# Exploring the interface between a minibinder and a YecA family protein

The target, a YecA family protein from Cellvibrionales (possibly a single domain of it): MDYDEISHAFIKANLVGSPAELHGFLAGSASSGKLLSADSLIETVAKFLEVSSERVEDLGTMLIELYQFSVNQINNNDYEFSPILPDGEFILSERLASMGEWCQGFLYGLGSSELFSNLEIQKNISEALDDLASISNVQVSDDQYEGDETDNEANYIEIVEYIKIAVLTIFTELKAKNDESQQIIH

The starting design, a 63-residue minibinder: MRPKTLRDYVLEAFEISPSLREAFDRARAEYPGPPLPPLEEMTDEELIAFLRARIREILERLR

Structure prediction before any mutation:
Amino acid sequence: MDYDEISHAFIKANLVGSPAELHGFLAGSASSGKLLSADSLIETVAKFLEVSSERVEDLGTMLIELYQFSVNQINNNDYEFSPILPDGEFILSERLASMGEWCQGFLYGLGSSELFSNLEIQKNISEALDDLASISNVQVSDDQYEGDETDNEANYIEIVEYIKIAVLTIFTELKAKNDESQQIIH
Amino acid sequence: MRPKTLRDYVLEAFEISPSLREAFDRARAEYPGPPLPPLEEMTDEELIAFLRARIREILERLR
């Protein structure tokens, strides 16, 4: 599952949406420990996109496949999680904007679950959330990248790797709290 | 079995992306705070503080 596949599904459905934001939202929702049924997923995404459930159904199998992909990333304790982001064919400002959208989606998905209503958030989770919020607010100055293209690309990669680490920290702590008695989806 | 720590995830990232390890070591050498030990010897507190400071520095430079 990659950025272009999600983008094409939005286009076919005649919907405006960010592939990165949708993946972040689904990853955040899946991190909460309570897995959504297909009907609940459609309802939740319709609320997130502010459209009717019928419009979400027009996204076809992409939505279910992306959600299952996100759940599998969470249930796998190996370092295989990766945010779905535009690749190097996009200019850096667009890649940074998509990175911020991913973080916004993730925080929204996590916050719309019961995590925040359960409230006893450990310090390392709280700090990871603050860092993701800071990344979600990143703005790129048009006049600050002359002569630093290689350094800016390396900086982008480093932020993306930090996002992975922060998100995996959250997954690990939430998984521990949700008990080992929880079964993976069959 | 012990749950994976933040350090464990960073070490796994280095196996997938050797260039990330080089960037990490360079940033550690340039860290303006107290000298930091190699990743394998950092406390979780040191590692979190370093990563947070590094991300803030990067975001500031991208402004």

The site was a largely helical surface on the target, where hydrophobic residues such as I135, I159, Y162 and I165 lay among the acidic E127, D131, E158 and E161. The binder's first helix rested against target I165 and the loop residue Y79, its second met E158 and E161, and its third ran from E127 toward L96.

All structures and binding effects here were computed, and none was measured. Each variant was made from the best design so far, called the parent. Mutations always refer to the binder.

## The three helices

The predicted affinity of E12P + I58L trailed that of the parent, the starting design. Binder E12 had packed against target Y79 and hydrogen-bonded to its backbone, while I58 had touched target N155, E158 and I159. The variant could not be placed reliably on the target. Proline may have disrupted the first helix, but the two mutations were not tested separately.

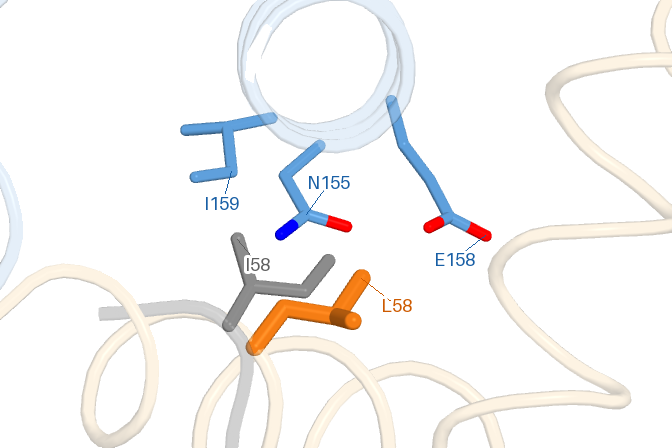
I58L beside target N155, E158 and I159, with the old side chain in gray, the new one in orange and target residues in blue. Throughout, dashed lines are the polar contacts of just the one model drawn; the description keeps to bonds found in a majority of the models.

The next variant, L51M, was predicted to bind about as strongly as the parent. Leucine and methionine both leaned on target Y162 from the third helix, so one medium-sized hydrophobic side chain apparently stood in for another. The parent stayed.

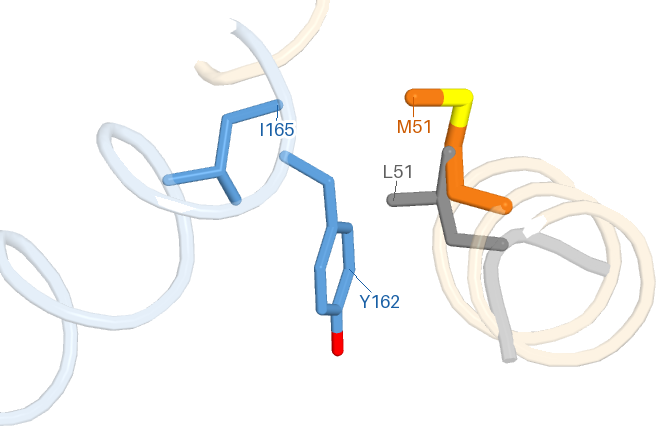
L51M with target Y162 and I165.

E12N + I16V + L20F was expected to strengthen the complex, and became the parent. N12 still touched target Y79 but lacked the hydrogen bond, and the shorter V16 lost steady contact. On the second helix, F20 kept leucine's contacts with target E158 and E161 and also reached I165, while binder A23 met E158. A broad aromatic ring can cover both a hydrophobic side chain and the carbon stems of glutamates, making F20 a plausible contributor, though this variant did not isolate it.

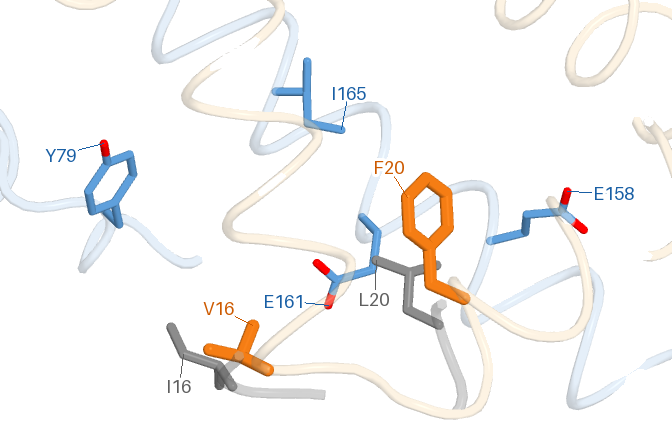
L20F and I16V with target Y79, E158, E161 and I165.

## The patch around target I135 and V138

With L59G, predicted affinity fell far below the parent's. Binder L59 had sat against target S134, I135 and V138, and without it no dependable binding mode emerged. Glycine offers no side chain to cover this patch and also tends to destabilize helices, so both packing and fold may have suffered.

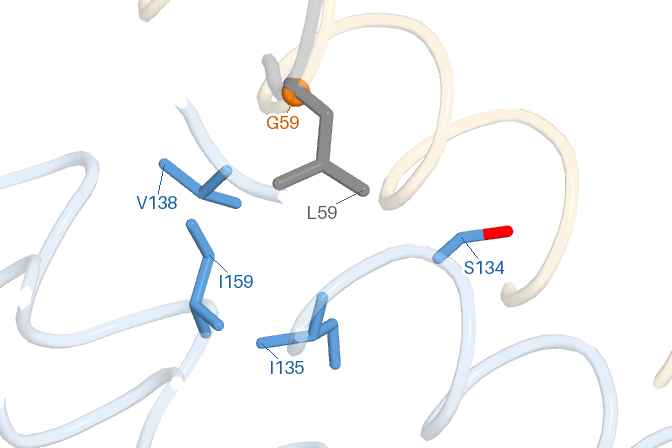
L59G with target S134, I135, V138 and I159.

N12H + S17G + L59F was modelled as binding much more weakly than the parent. The original residues had touched target Y79, E161 and the I135 patch, respectively, and the variant's position on the target was uncertain. Phenylalanine may have been too bulky for the space leucine filled, but the histidine or the more flexible loop at position 17 could also have been responsible.

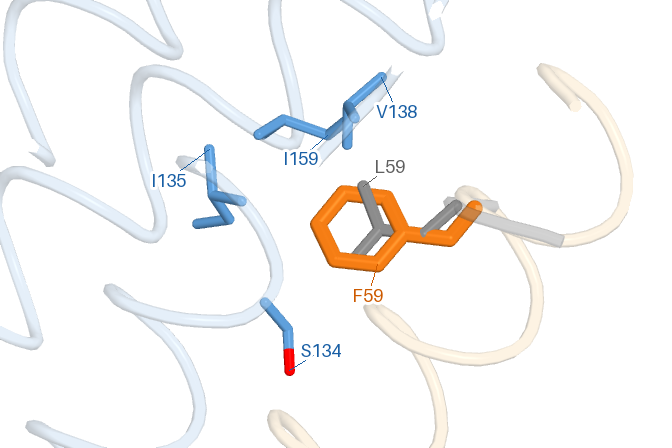
L59F with target S134, I135, V138 and I159.

## Target T169, E127 and Y162

L6Q + L51M was expected to tighten the complex, and both mutations were carried forward. In the parent, L6 only grazed target I165 and T169, whereas Q6 packed against T169, a reasonable neighbor for a polar side chain. M51 now touched I165 as well as Y162. Elsewhere, binder A23 shifted from target E158 to A154, and R26 formed a salt bridge with target D151, although binder E30 brought a like charge close by. Since L51M alone had been neutral in an earlier parent, the gain may have come from Q6 or from the combination.

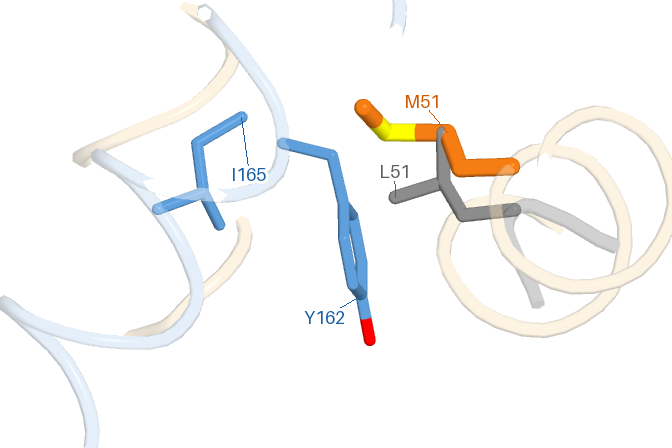
L51M with target Y162 and I165.

The computed affinity conferred by I48Q far exceeded the parent's, making this the new parent. I48, on the third helix, had made no lasting contact with the target, but glutamine hydrogen-bonded to target E127. Its amide can donate to a carboxylate, which isoleucine cannot, and this probably explains part of the gain. The interface also shifted: binder Y9 picked up target T169 and F20 packed on E158 and Y162, while the contacts with A154 and D151, including the like-charge pairing, disappeared.

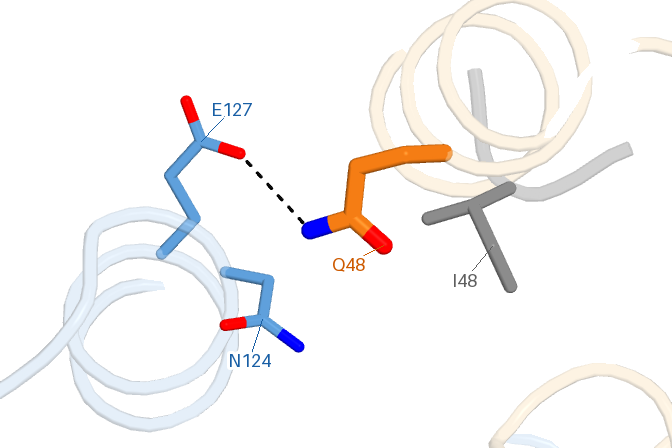
I48Q with target N124 and E127.

M51Y was predicted to bind far more weakly than the parent. Locally it looked attractive, since tyrosine kept the packing on target Y162, added I165 and hydrogen-bonded to the Y162 backbone. Along the same helix, however, binder R52 lost its packing on target D131, I55 on I135, and L62 on N152. The ring may have wedged the helix away where leucine and methionine had fitted.

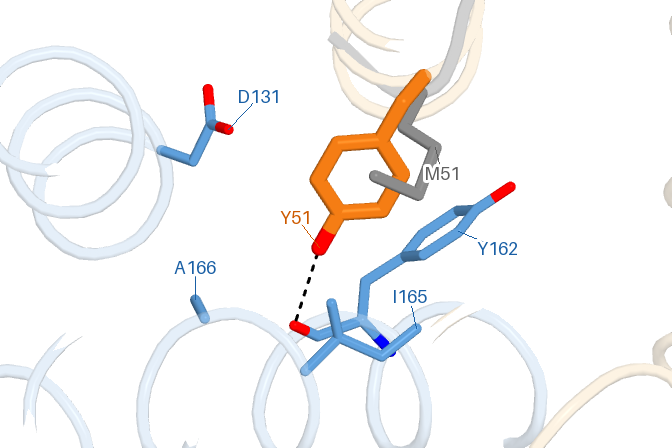
M51Y with target D131, Y162, I165 and A166.

## Target Y79 and the face around E161

D8I + F20V was expected to weaken the complex greatly. Binder D8 had only brushed target Y79, whereas F20 had spanned target E158, E161, Y162 and I165. The variant yielded no trustworthy bound structure. Valine is short and a poor helix former, so losing the ring seems the likelier cause, although D8I may have contributed.

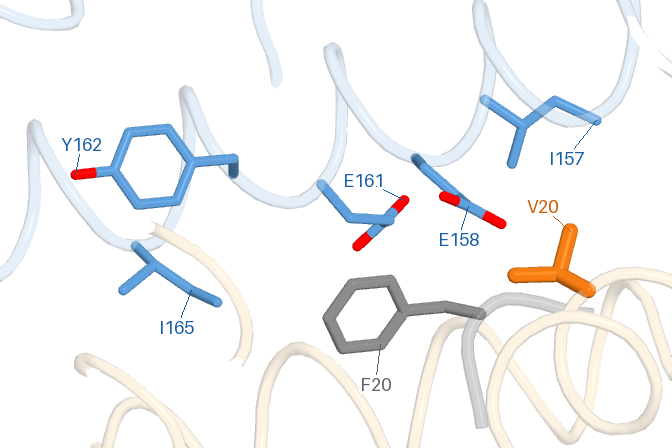
F20V with target I157, E158, E161, Y162 and I165.

The predicted affinity of N12D exceeded the parent's, and the mutation was kept. Aspartate packed against target Y79 just as asparagine had. Binder A13 and V16 also came onto that ring, while K4 left it and R54 lost its packing on target E158. The first helix may have settled better around Y79, but the contacts did not reveal why the added charge helped.

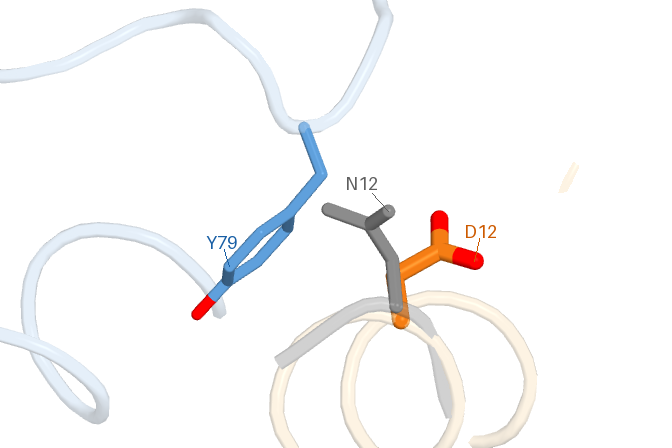
N12D with target Y79.

## Along the third helix

A13I + R54L + L62A was computed to bind much less tightly than the parent. The larger I13 touched target E161 and I165 instead of Y79, and binder Y9 also lost Y79. L54 gave up arginine's salt bridge to target E158 and its packing on Y162. L62 had packed on target L96 and N155, with a backbone hydrogen bond to Q144, but alanine merely skimmed N155 and I159. The bond from binder Q48 to target E127 vanished too. With losses so widespread, no single mutation could be blamed.

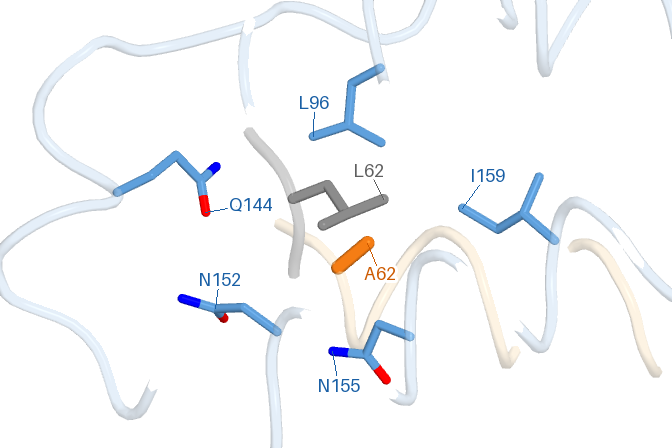
L62A with target L96, Q144, N152, N155 and I159.

D12E + Q48L + L62A was expected to loosen the complex considerably. E12 still rested on target Y79, and binder R54 regained packing on E158. L48 touched target N124 and E127 but could not hydrogen-bond through its side chain, and A62 again gave up L96 and Q144, making only faint contact with V138, Q139 and Y145. Given the earlier I48Q result, losing the amide probably mattered, and the shortened side chain at 62 may have added to the cost.

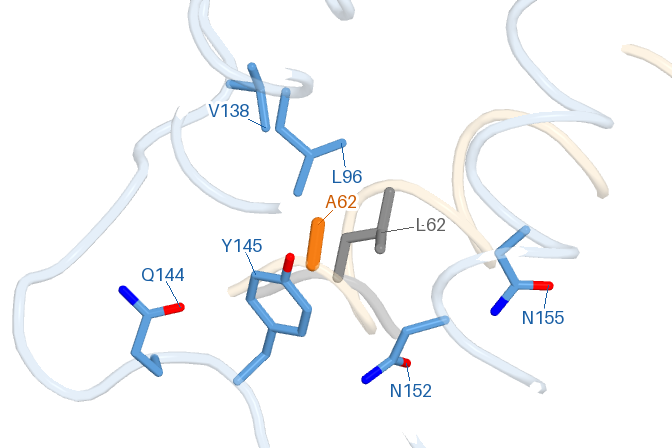
L62A with target L96, V138, Q144, Y145, N152 and N155.

For I55V + L59P, modelled affinity trailed the parent's. Binder I55 had nestled among target D131, I135, I159 and Y162, a surface that the smaller valine hardly reached. P59 kept S134, I135 and V138 but lost I159. Nearby, binder I58 traded target N155 and E158 for I135, L62 met V138, and R61 formed a salt bridge with E158. This rearrangement would fit a helix distorted by proline, thinner packing at 55, or both.

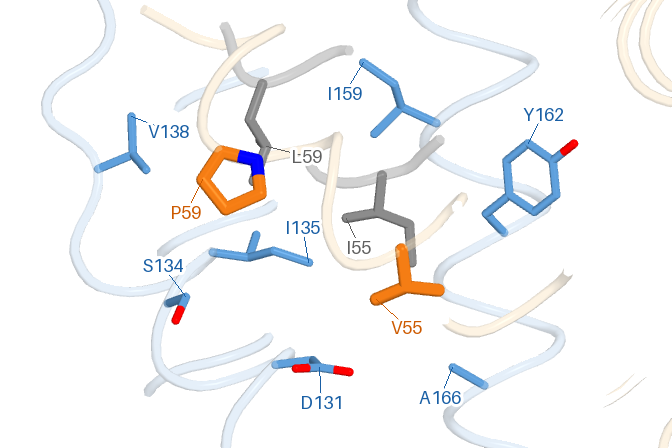
I55V and L59P with target D131, S134, I135, V138, I159, Y162 and A166.

## The first and second helices

A13G + F20M was predicted to bind far less strongly than the parent. Binder A13 had touched target Y79, and F20 had covered the face from E158 to I165, but the variant had no convincing placement. Glycine may have loosened the first helix, and flexible methionine may have been a poor substitute for a flat ring. Their effects could not be separated.

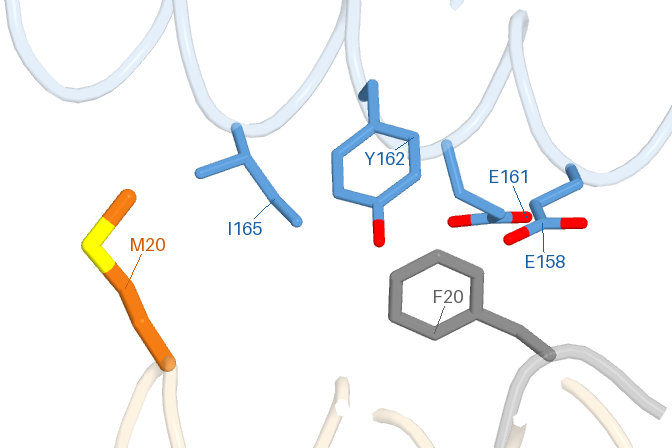
F20M, laid onto the parent's pose, with target E158, E161, Y162 and I165.

F20K was expected to weaken the complex sharply. A lysine might seem well matched to target E158 and E161, yet no reliable bound arrangement was found. Phenylalanine had also covered Y162 and I165, so this position apparently needed hydrophobic bulk more than a complementary charge.

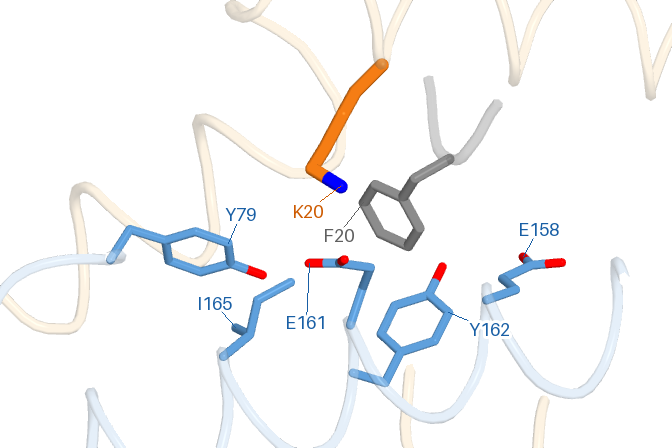
F20K, laid onto the parent's pose, with target Y79, E158, E161, Y162 and I165.

## The whole interface

The best design was the one produced by N12D. Relative to the start it carried L6Q + E12D + I16V + L20F + I48Q + L51M, and it was predicted to bind far more strongly, with a confidently modelled interface.

Its sequence: MRPKTQRDYVLDAFEVSPSFREAFDRARAEYPGPPLPPLEEMTDEELQAFMRARIREILERLR

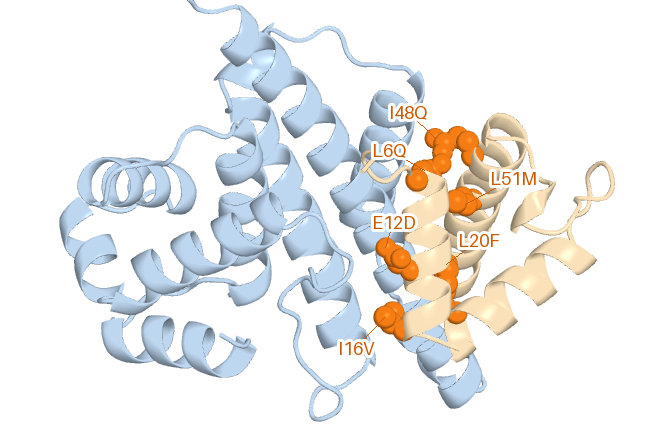
The final complex, with the target in pale blue, the binder in pale orange and the side chains that differ from the start as orange spheres.

## What this target wants

The predictions favored well-fitted hydrophobic side chains at the center of the interface. On the binder, that meant phenylalanine at 20 over target Y162 and I165, leucine at 59 on I135 and V138, and methionine or leucine at 51. I55, I58 and L62 continued the packing across target I159 toward L96, though they were only ever mutated alongside other positions.

Around that center, the predictions favored polar partners for the target's acids, most clearly glutamine at 48 for E127. The best design also kept salt bridges from R52 to target E127 and D131, and from R54 to E158. On the first helix, aspartate was preferred to asparagine at 12, joining Y9, A13 and V16 around target Y79, while Y9 also hydrogen-bonded to target T172.

The clearest things to avoid, by these predictions, were lysine at 20, glycine at 59 and tyrosine at 51. Combinations that put proline in a helix, shrank L62 or replaced F20 also fared poorly. A new hydrogen bond or a promising charge was not enough when it came at the expense of the surrounding packing.